Biochemist: The target is a VirD4 component of the type IV secretory pathway, from Bacillota.

Target sequence: MKYNPLAYIRSEKDILKLVNALILNTKGEGEKSSKDFWVKAERLYYCALIGYIWYEAPEEERNFITLLDLINASEAREDDEEYQSPVDILFQQLEEKDPDHFAVKQYRKFKMAAGVICSK

Starting nanobody, numbered sequentially along the chain: QVQLVESVGGLVQPGDSLRLSCAASGPLLLIQITAWFRQVPGKEREFVSHITRDGITGYADSVEGRFTISRDSAKRTVYLQMNTLAPEDTAAYYCAAKYKPTGSPTDPELYDSWGQGTLVTVSS

In silico complex, binder last:
Amino acid sequence: MKYNPLAYIRSEKDILKLVNALILNTKGEGEKSSKDFWVKAERLYYCALIGYIWYEAPEEERNFITLLDLINASEAREDDEEYQSPVDILFQQLEEKDPDHFAVKQYRKFKMAAGVICSK
Amino acid sequence: QVQLVESVGGLVQPGDSLRLSCAASGPLLLIQITAWFRQVPGKEREFVSHITRDGITGYADSVEGRFTISRDSAKRTVYLQMNTLAPEDTAAYYCAAKYKPTGSPTDPELYDSWGQGTLVTVSS
Repeated sequence: MKYNPLAYIRSEKDILKLVNALILNTKGEGEKSSKDFWVKAERLYYCALIGYIWYEAPEEERNFITLLDLINASEAREDDEEYQSPVDILFQQLEEKDPDHFAVKQYRKFKMAAGVICSK
Repeated sequence: QVQLVESVGGLVQPGDSLRLSCAASGPLLLIQITAWFRQVPGKEREFVSHITRDGITGYADSVEGRFTISRDSAKRTVYLQMNTLAPEDTAAYYCAAKYKPTGSPTDPELYDSWGQGTLVTVSS
């Protein structure tokens, strides 16, 4: 039996719970003050990706493997500011269709935070 | 980048059928257009077929009616069913993925990821 935490999502509140659990399991408490800033951006990012998968992915792709693959596909290119990752394109297409979509709102906030904080 | 791996091609007789598959390392929802191209040594890559994320397909005139592109999201795989093969279909076949929905699906320069290629030989 393959474990799929996305199968237990029934609402946007469940997305927030899952993201918080993922971040807590991957982050220590030791550098709390200097990392709160990055943790907030990372939370927005995971909420956007999981929200996209939950609302928009075909059922066979609504799983944690898809999440990991999207994370890997979102890398920026350091020497090309005009480069758009496959994930950037995915969210642009969703925004044109539904600018008020939960995942779009999270991704927009993430991009604003990431553009100010870390573009590398 | 999504990695693409084509199935093993083959040596077949004229009139035979062969199905190629292209397995992706990531979800197909990321790929706006998947296409098959083919190349004979010494010539430029030739567009064969494409399928969009929404399932809209297109074919080169030389293969329309004989080849069918399809996909299976559960297996993260795109297929090219090649029927009524002729010696003119002998080539290295490549699958390719395009992350942008804009631009011509027939232009190989617009594709972001490519498979390694697989040889299909139709003997006479």

Structural biologist: Every structure and outcome here comes from prediction, with no binding measured.

Biochemist: The first round is Y99E/K100A, in the binder's CDR3, where Y99 rests on the target's P86 and K100 on its I89. Is predicted binding stronger or weaker?

Structural biologist: Weaker. No reliable pose emerges. Both substitutions strip nonpolar surface from a hydrophobic contact, which may explain it.

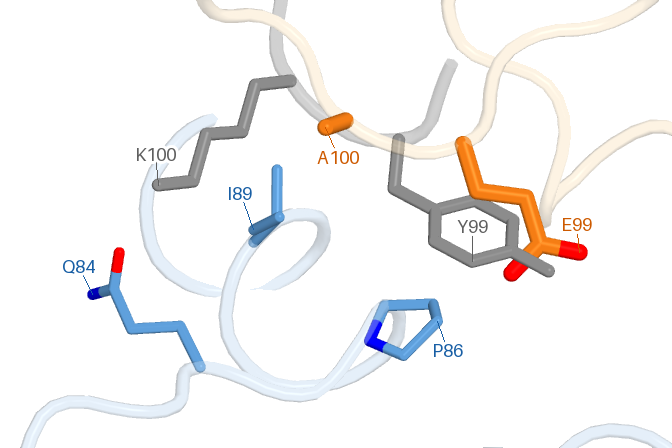
Y99E/K100A near the target's Q84, P86 and I89, with old side chains gray, new ones orange and target residues blue. Dashes in these pictures mark polar contacts in a single prediction; the text follows the consensus of the predictions, so the two can differ.

Biochemist: The binder's L29, in CDR1, touches the target's A57, E61 and L90, and P101, in CDR3, meets its Q93. Is predicted binding better after L29Y/P101A?

Structural biologist: No, it's worse, and the binder's placement is uncertain. Tyrosine may be too bulky here, but alanine could also contribute.

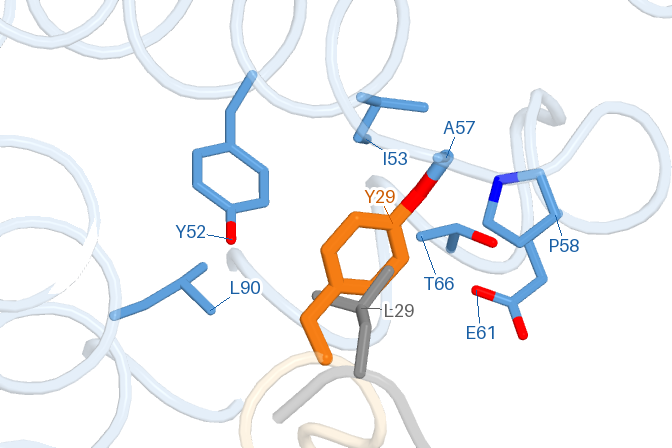
L29Y with the target's A57, E61 and L90.

Biochemist: The binder's G26, in CDR1, grazes the target's D69, while R53, in CDR2, hydrogen-bonds to its Y52. Does G26K/R53D reduce predicted binding?

Structural biologist: Yes, it does, leaving no dependable pose. Aspartate probably cannot replace arginine's long reach, and it adds negative charge near an acidic surface.

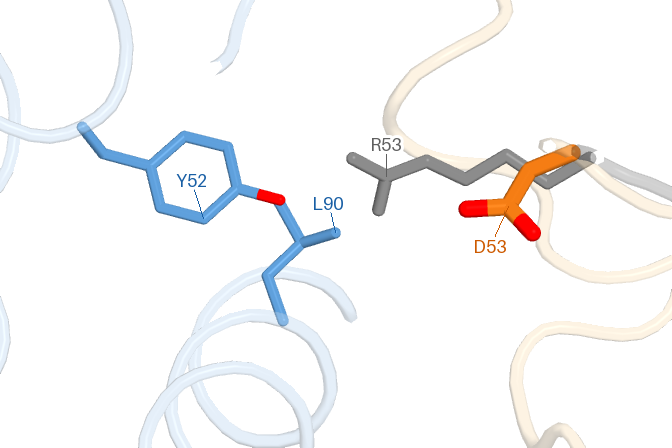
R53D with the target's Y52 and L90.

Biochemist: P27A/L29V alters the CDR1 proline lying against the target's T66 and D69, and the leucine by its A57. Does the modelled binder get stickier?

Structural biologist: No, less sticky, with no clear docking position. Both side chains shrink, so lost packing is plausible.

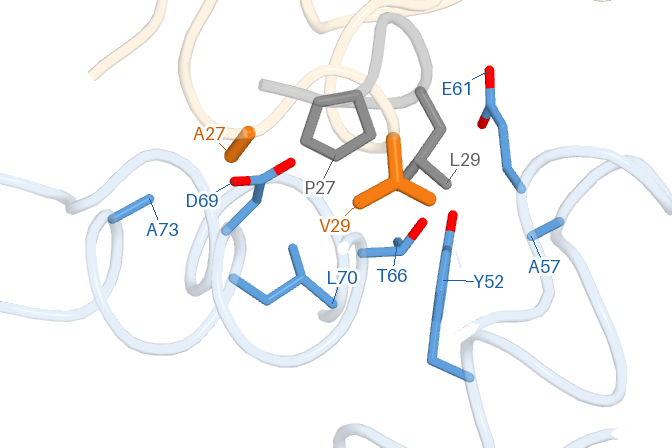
L29V/P27A with the target's A57, E61, T66 and D69.

Biochemist: Assume L28F/L29Q is introduced. The binder's L28 backbone bonds to the target's E61, which L29 also touches. Is binding predicted to drop?

Structural biologist: Yes, it's predicted to drop. The pose is again unresolved. Polar glutamine may be a poor substitute for leucine's greasy surface.

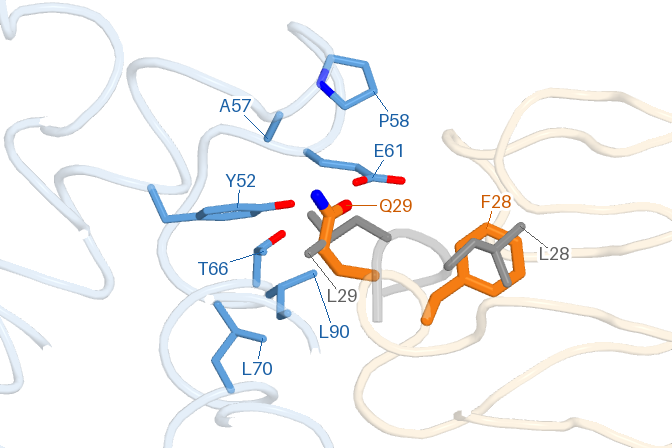
L29Q/L28F with the target's A57, E61 and L90.

Biochemist: L28S/K100R changes that same L28 and the lysine on the target's I89. Is predicted binding better, worse or the same?

Structural biologist: Better, so this becomes the template. S28 keeps the backbone bond to the target's E61 and adds a side-chain bond, while R100 bonds to the target's Y83 and Q84 backbone. Elsewhere, the binder's Q32 reaches the target's Q93 and framework R76 pairs with its E60, though P27 and L29 lose some packing. The new polar contacts probably help, but the credit cannot be divided.

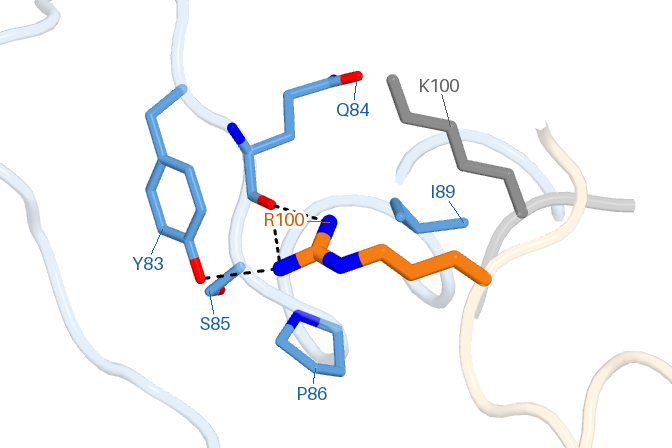
K100R with the target's Y83, Q84 and I89.

Biochemist: In this template, G26 skims the target's E61 and P27 sits on its D69. With G26H/P27R, is predicted binding stronger or weaker?

Structural biologist: Neither; about equal, so the template stays. H26 only brushes the target's E61 and D69, while R27 forms a salt bridge with D69. That gain may be offset by losing proline's rigidity.

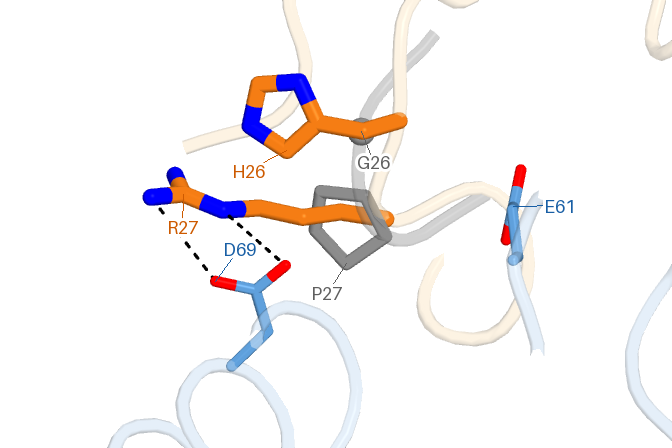
P27R/G26H with the target's E61 and D69.

Biochemist: The binder's L29 now contacts the target's Y52 and A57, and P101 its I89. Is predicted binding better after L29Y/P101A in this setting?

Structural biologist: No, it's far worse, with no trustworthy pose. Crowding by tyrosine remains plausible, though the same pairing cannot separate the two effects.

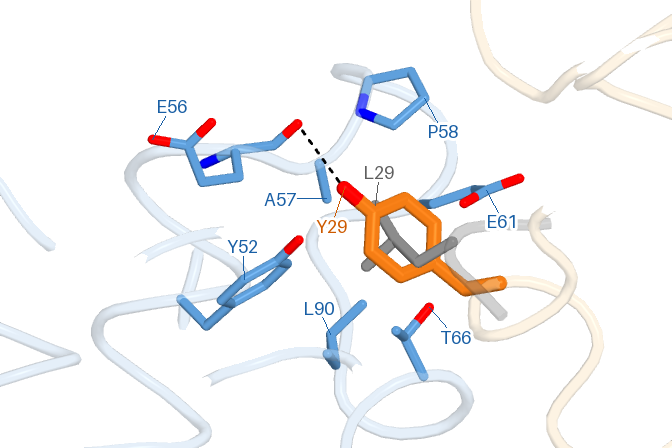
L29Y with the target's Y52, A57 and E61.

Biochemist: L29V/R100A replaces that leucine and the arginine bonded to the target's Y83 and Q84. Does it reduce predicted binding?

Structural biologist: Yes, it reduces it, and the binder finds no convincing position. Alanine cannot make arginine's side-chain bonds, and valine may be too short.

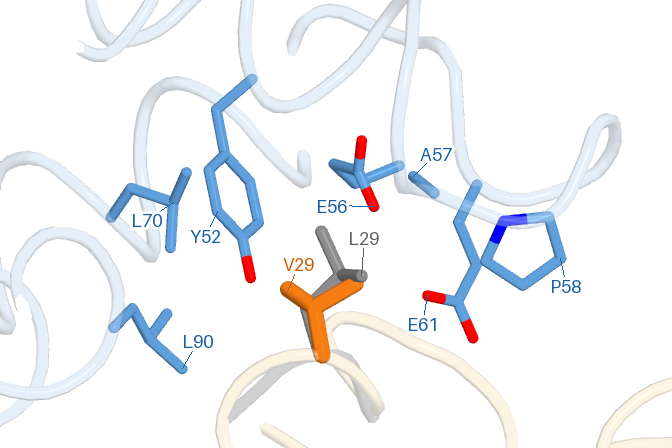
L29V with the target's Y52, A57 and L70.

Biochemist: G26Y/L29I changes the glycine just reaching the target's E61 and the leucine on its Y52 and A57. Is the modelled binder stickier?

Structural biologist: Yes, much stickier, and it becomes the template. Y26 lies against the target's A73 and P86. I29 keeps leucine's contacts, adds the target's L70 and makes a backbone bond to its E61. The binder's L30 shifts from the target's A73 onto P86 and V87, although Q32 loses its bond. Fuller hydrophobic coverage is the likely reason, with neither substitution isolated.

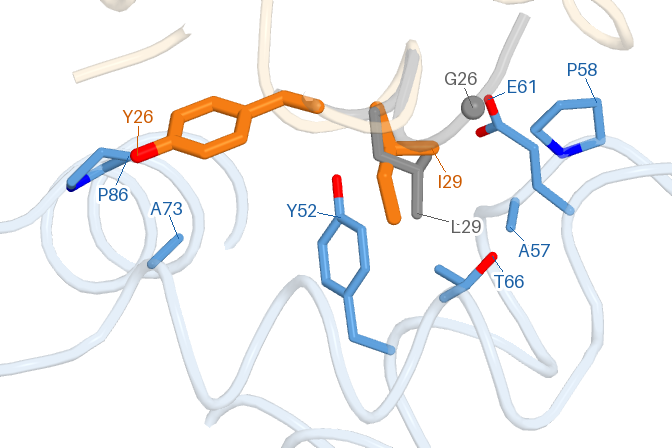
L29I/G26Y with the target's Y52, A57, A73 and P86.

Biochemist: Assume K98R/P101Y is introduced in CDR3. K98 has no lasting target contact, and P101 rests on the target's Q93. Is binding predicted to drop?

Structural biologist: No, it's predicted to rise, giving a new template. Y101 lies along the target's Q93, bonds to it through the backbone and hydrogen-bonds to its E96. The binder's Y99 backbone also engages Q93. R98 still makes no steady contact, so tyrosine looks the likelier contributor, though arginine could act indirectly.

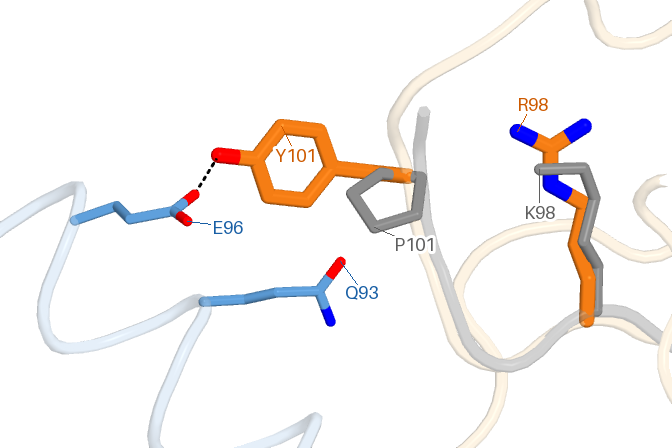
P101Y/K98R with the target's Q93 and E96.

Biochemist: P27G/Y101I replaces the proline on the target's T66 and D69 and the tyrosine at its Q93 and E96. Is predicted binding better, worse or the same?

Structural biologist: Far worse. G27 and I101 make only backbone bonds, to the target's D69 and Q93 respectively. The binder's Y26 loses its packing and S28 its backbone bond. Glycine may loosen CDR1, while isoleucine has no hydroxyl to offer the target's E96.

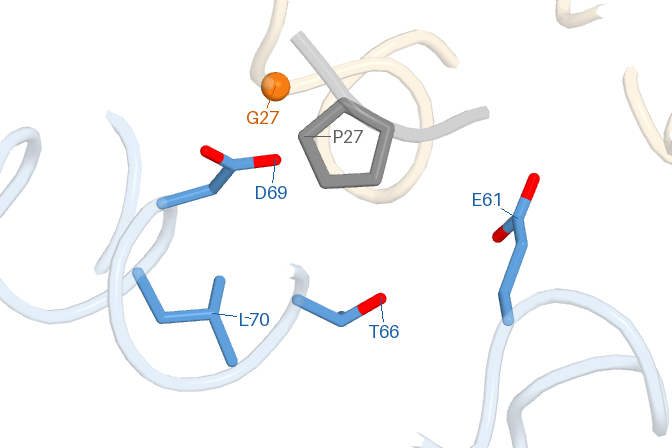
P27G with the target's T66 and D69.

Biochemist: The binder's S28 bonds to the target's E61, while R100 now bonds to its Q84 and leans on its I89. With S28N/R100L, is predicted binding stronger or weaker?

Structural biologist: Weaker. N28 preserves the bonds to E61. L100 contacts the target's I89 and Q93 but gives up the Q84 bond, which seems the likelier cost.

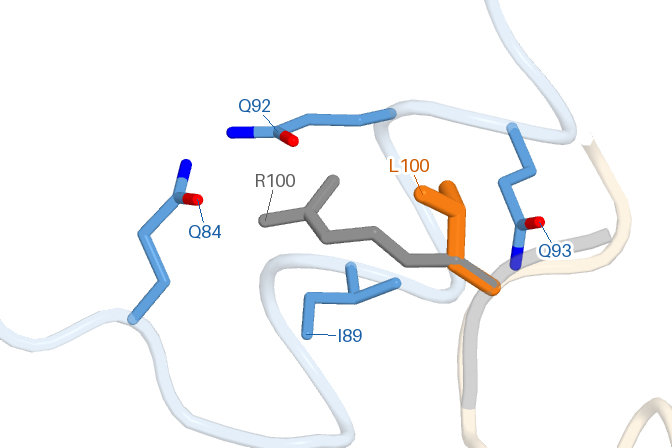
R100L with the target's Q84, I89 and Q93.

Biochemist: The binder's L30, in CDR1, nestles among the target's L70, P86, V87 and L90, and Y101 engages its Q93 and E96. Is predicted binding better after L30F/Y101R?

Structural biologist: No, it's worse. F30 keeps those contacts and adds the target's A73, but the binder's Y26 loses A73, perhaps through crowding. R101 retains only the backbone bond to Q93; despite its charge, it makes no salt bridge with the target's E96.

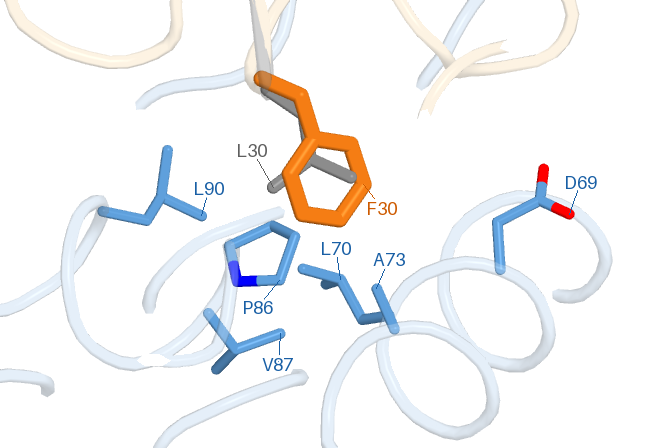
L30F with the target's L70, A73, P86, V87 and L90.

Biochemist: P27G/L30P changes the proline on the target's T66 and D69 and the leucine in that hydrophobic patch. Does it reduce predicted binding?

Structural biologist: Yes, greatly. G27 makes just a backbone bond to the target's D69, and P30 gains its A73 but loses V87 and L90. The binder's S28 and I29 both lose their backbone bonds to the target's E61, suggesting a distorted loop.

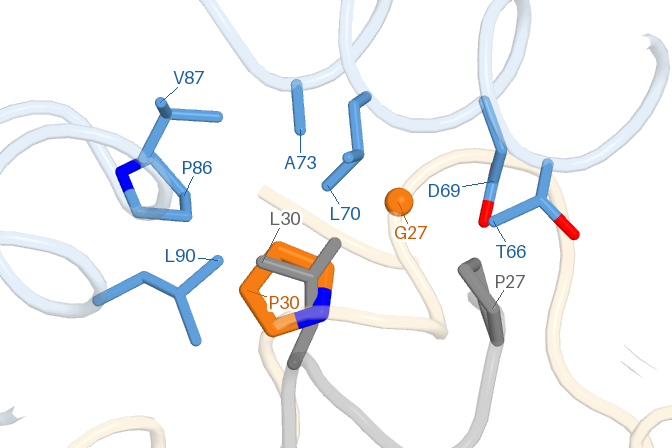
L30P/P27G with the target's D69, L70, V87 and L90.

Biochemist: The binder's Y26 covers the target's A73 and P86, and S28 holds its E61. Does Y26M/S28L make the modelled binder stickier?

Structural biologist: No, less sticky. M26 touches the target's D69 instead, and L28 keeps only the backbone bond. The binder's I29 and L30 also slip off the target's L70 and V87 respectively. Ring and hydroxyl may both help seat the loop.

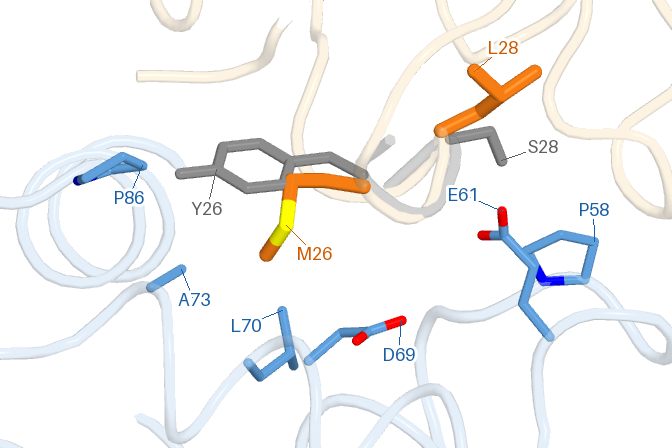
Y26M/S28L with the target's E61, D69, A73 and P86.

Biochemist: Assume S28L/R53S is introduced, replacing the serine bonded to the target's E61 and the arginine bonded to its Y52. Is binding predicted to drop?

Structural biologist: Yes, it's predicted to drop. L28 again lacks the side-chain bond, S53 makes no stable contact, and the binder's Y26 leaves the target's P86. Losing polar anchors is the probable cause.

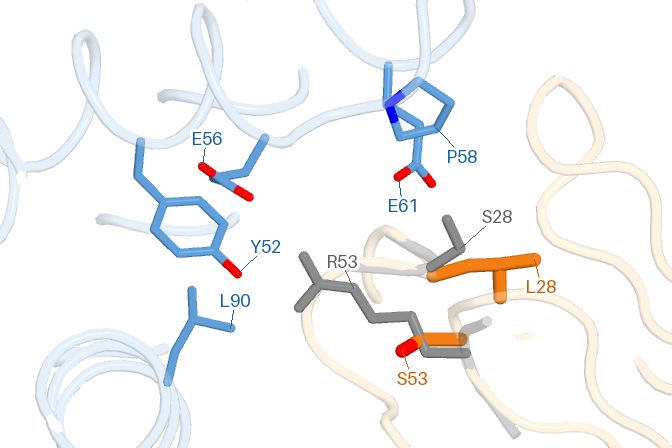
S28L/R53S with the target's Y52 and E61.

Biochemist: Which design comes out best overall?

Structural biologist: The template carrying G26Y/L28S/L29I/K98R/K100R/P101Y. It is predicted to bind far better than the starting nanobody, with a confidently modelled interface.

Its sequence: QVQLVESVGGLVQPGDSLRLSCAASYPSILIQITAWFRQVPGKEREFVSHITRDGITGYADSVEGRFTISRDSAKRTVYLQMNTLAPEDTAAYYCAARYRYTGSPTDPELYDSWGQGTLVTVSS

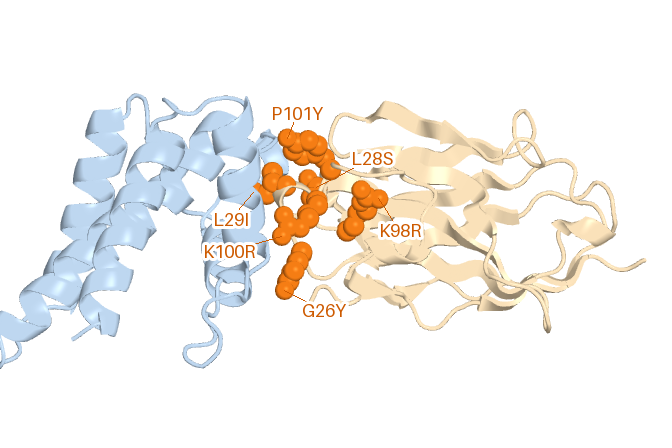
The whole final complex, with the target pale blue, the binder pale orange and side chains that differ from the start as orange spheres.

Biochemist: So what does this target want from a binder?

Structural biologist: The predictions favor a well-fitted hydrophobic CDR1, although substitutions always came in pairs, so individual preferences are inferred. That means an aromatic ring at 26 over the target's A73 and P86, proline at 27 against its T66 and D69, isoleucine at 29 by its Y52, A57 and L70, and leucine at 30 among its L70, P86, V87 and L90.

Around that core they favor hydrogen bonds and charge pairing: serine at 28 for the target's E61, and arginines at 53 for its Y52, 76 for its D69 and 100 for its Q84. Tyrosine suits 99, against the target's P86 and I89, and 101, where it meets the target's Q93 and E96.

They disfavor glycine at 27, proline or phenylalanine at 30, and tyrosine, valine or glutamine at 29, along with giving up the polar side chains at 28, 53 and 100 or the tyrosine at 101. An added contact seems to help only when the neighboring ones and the loop's shape survive.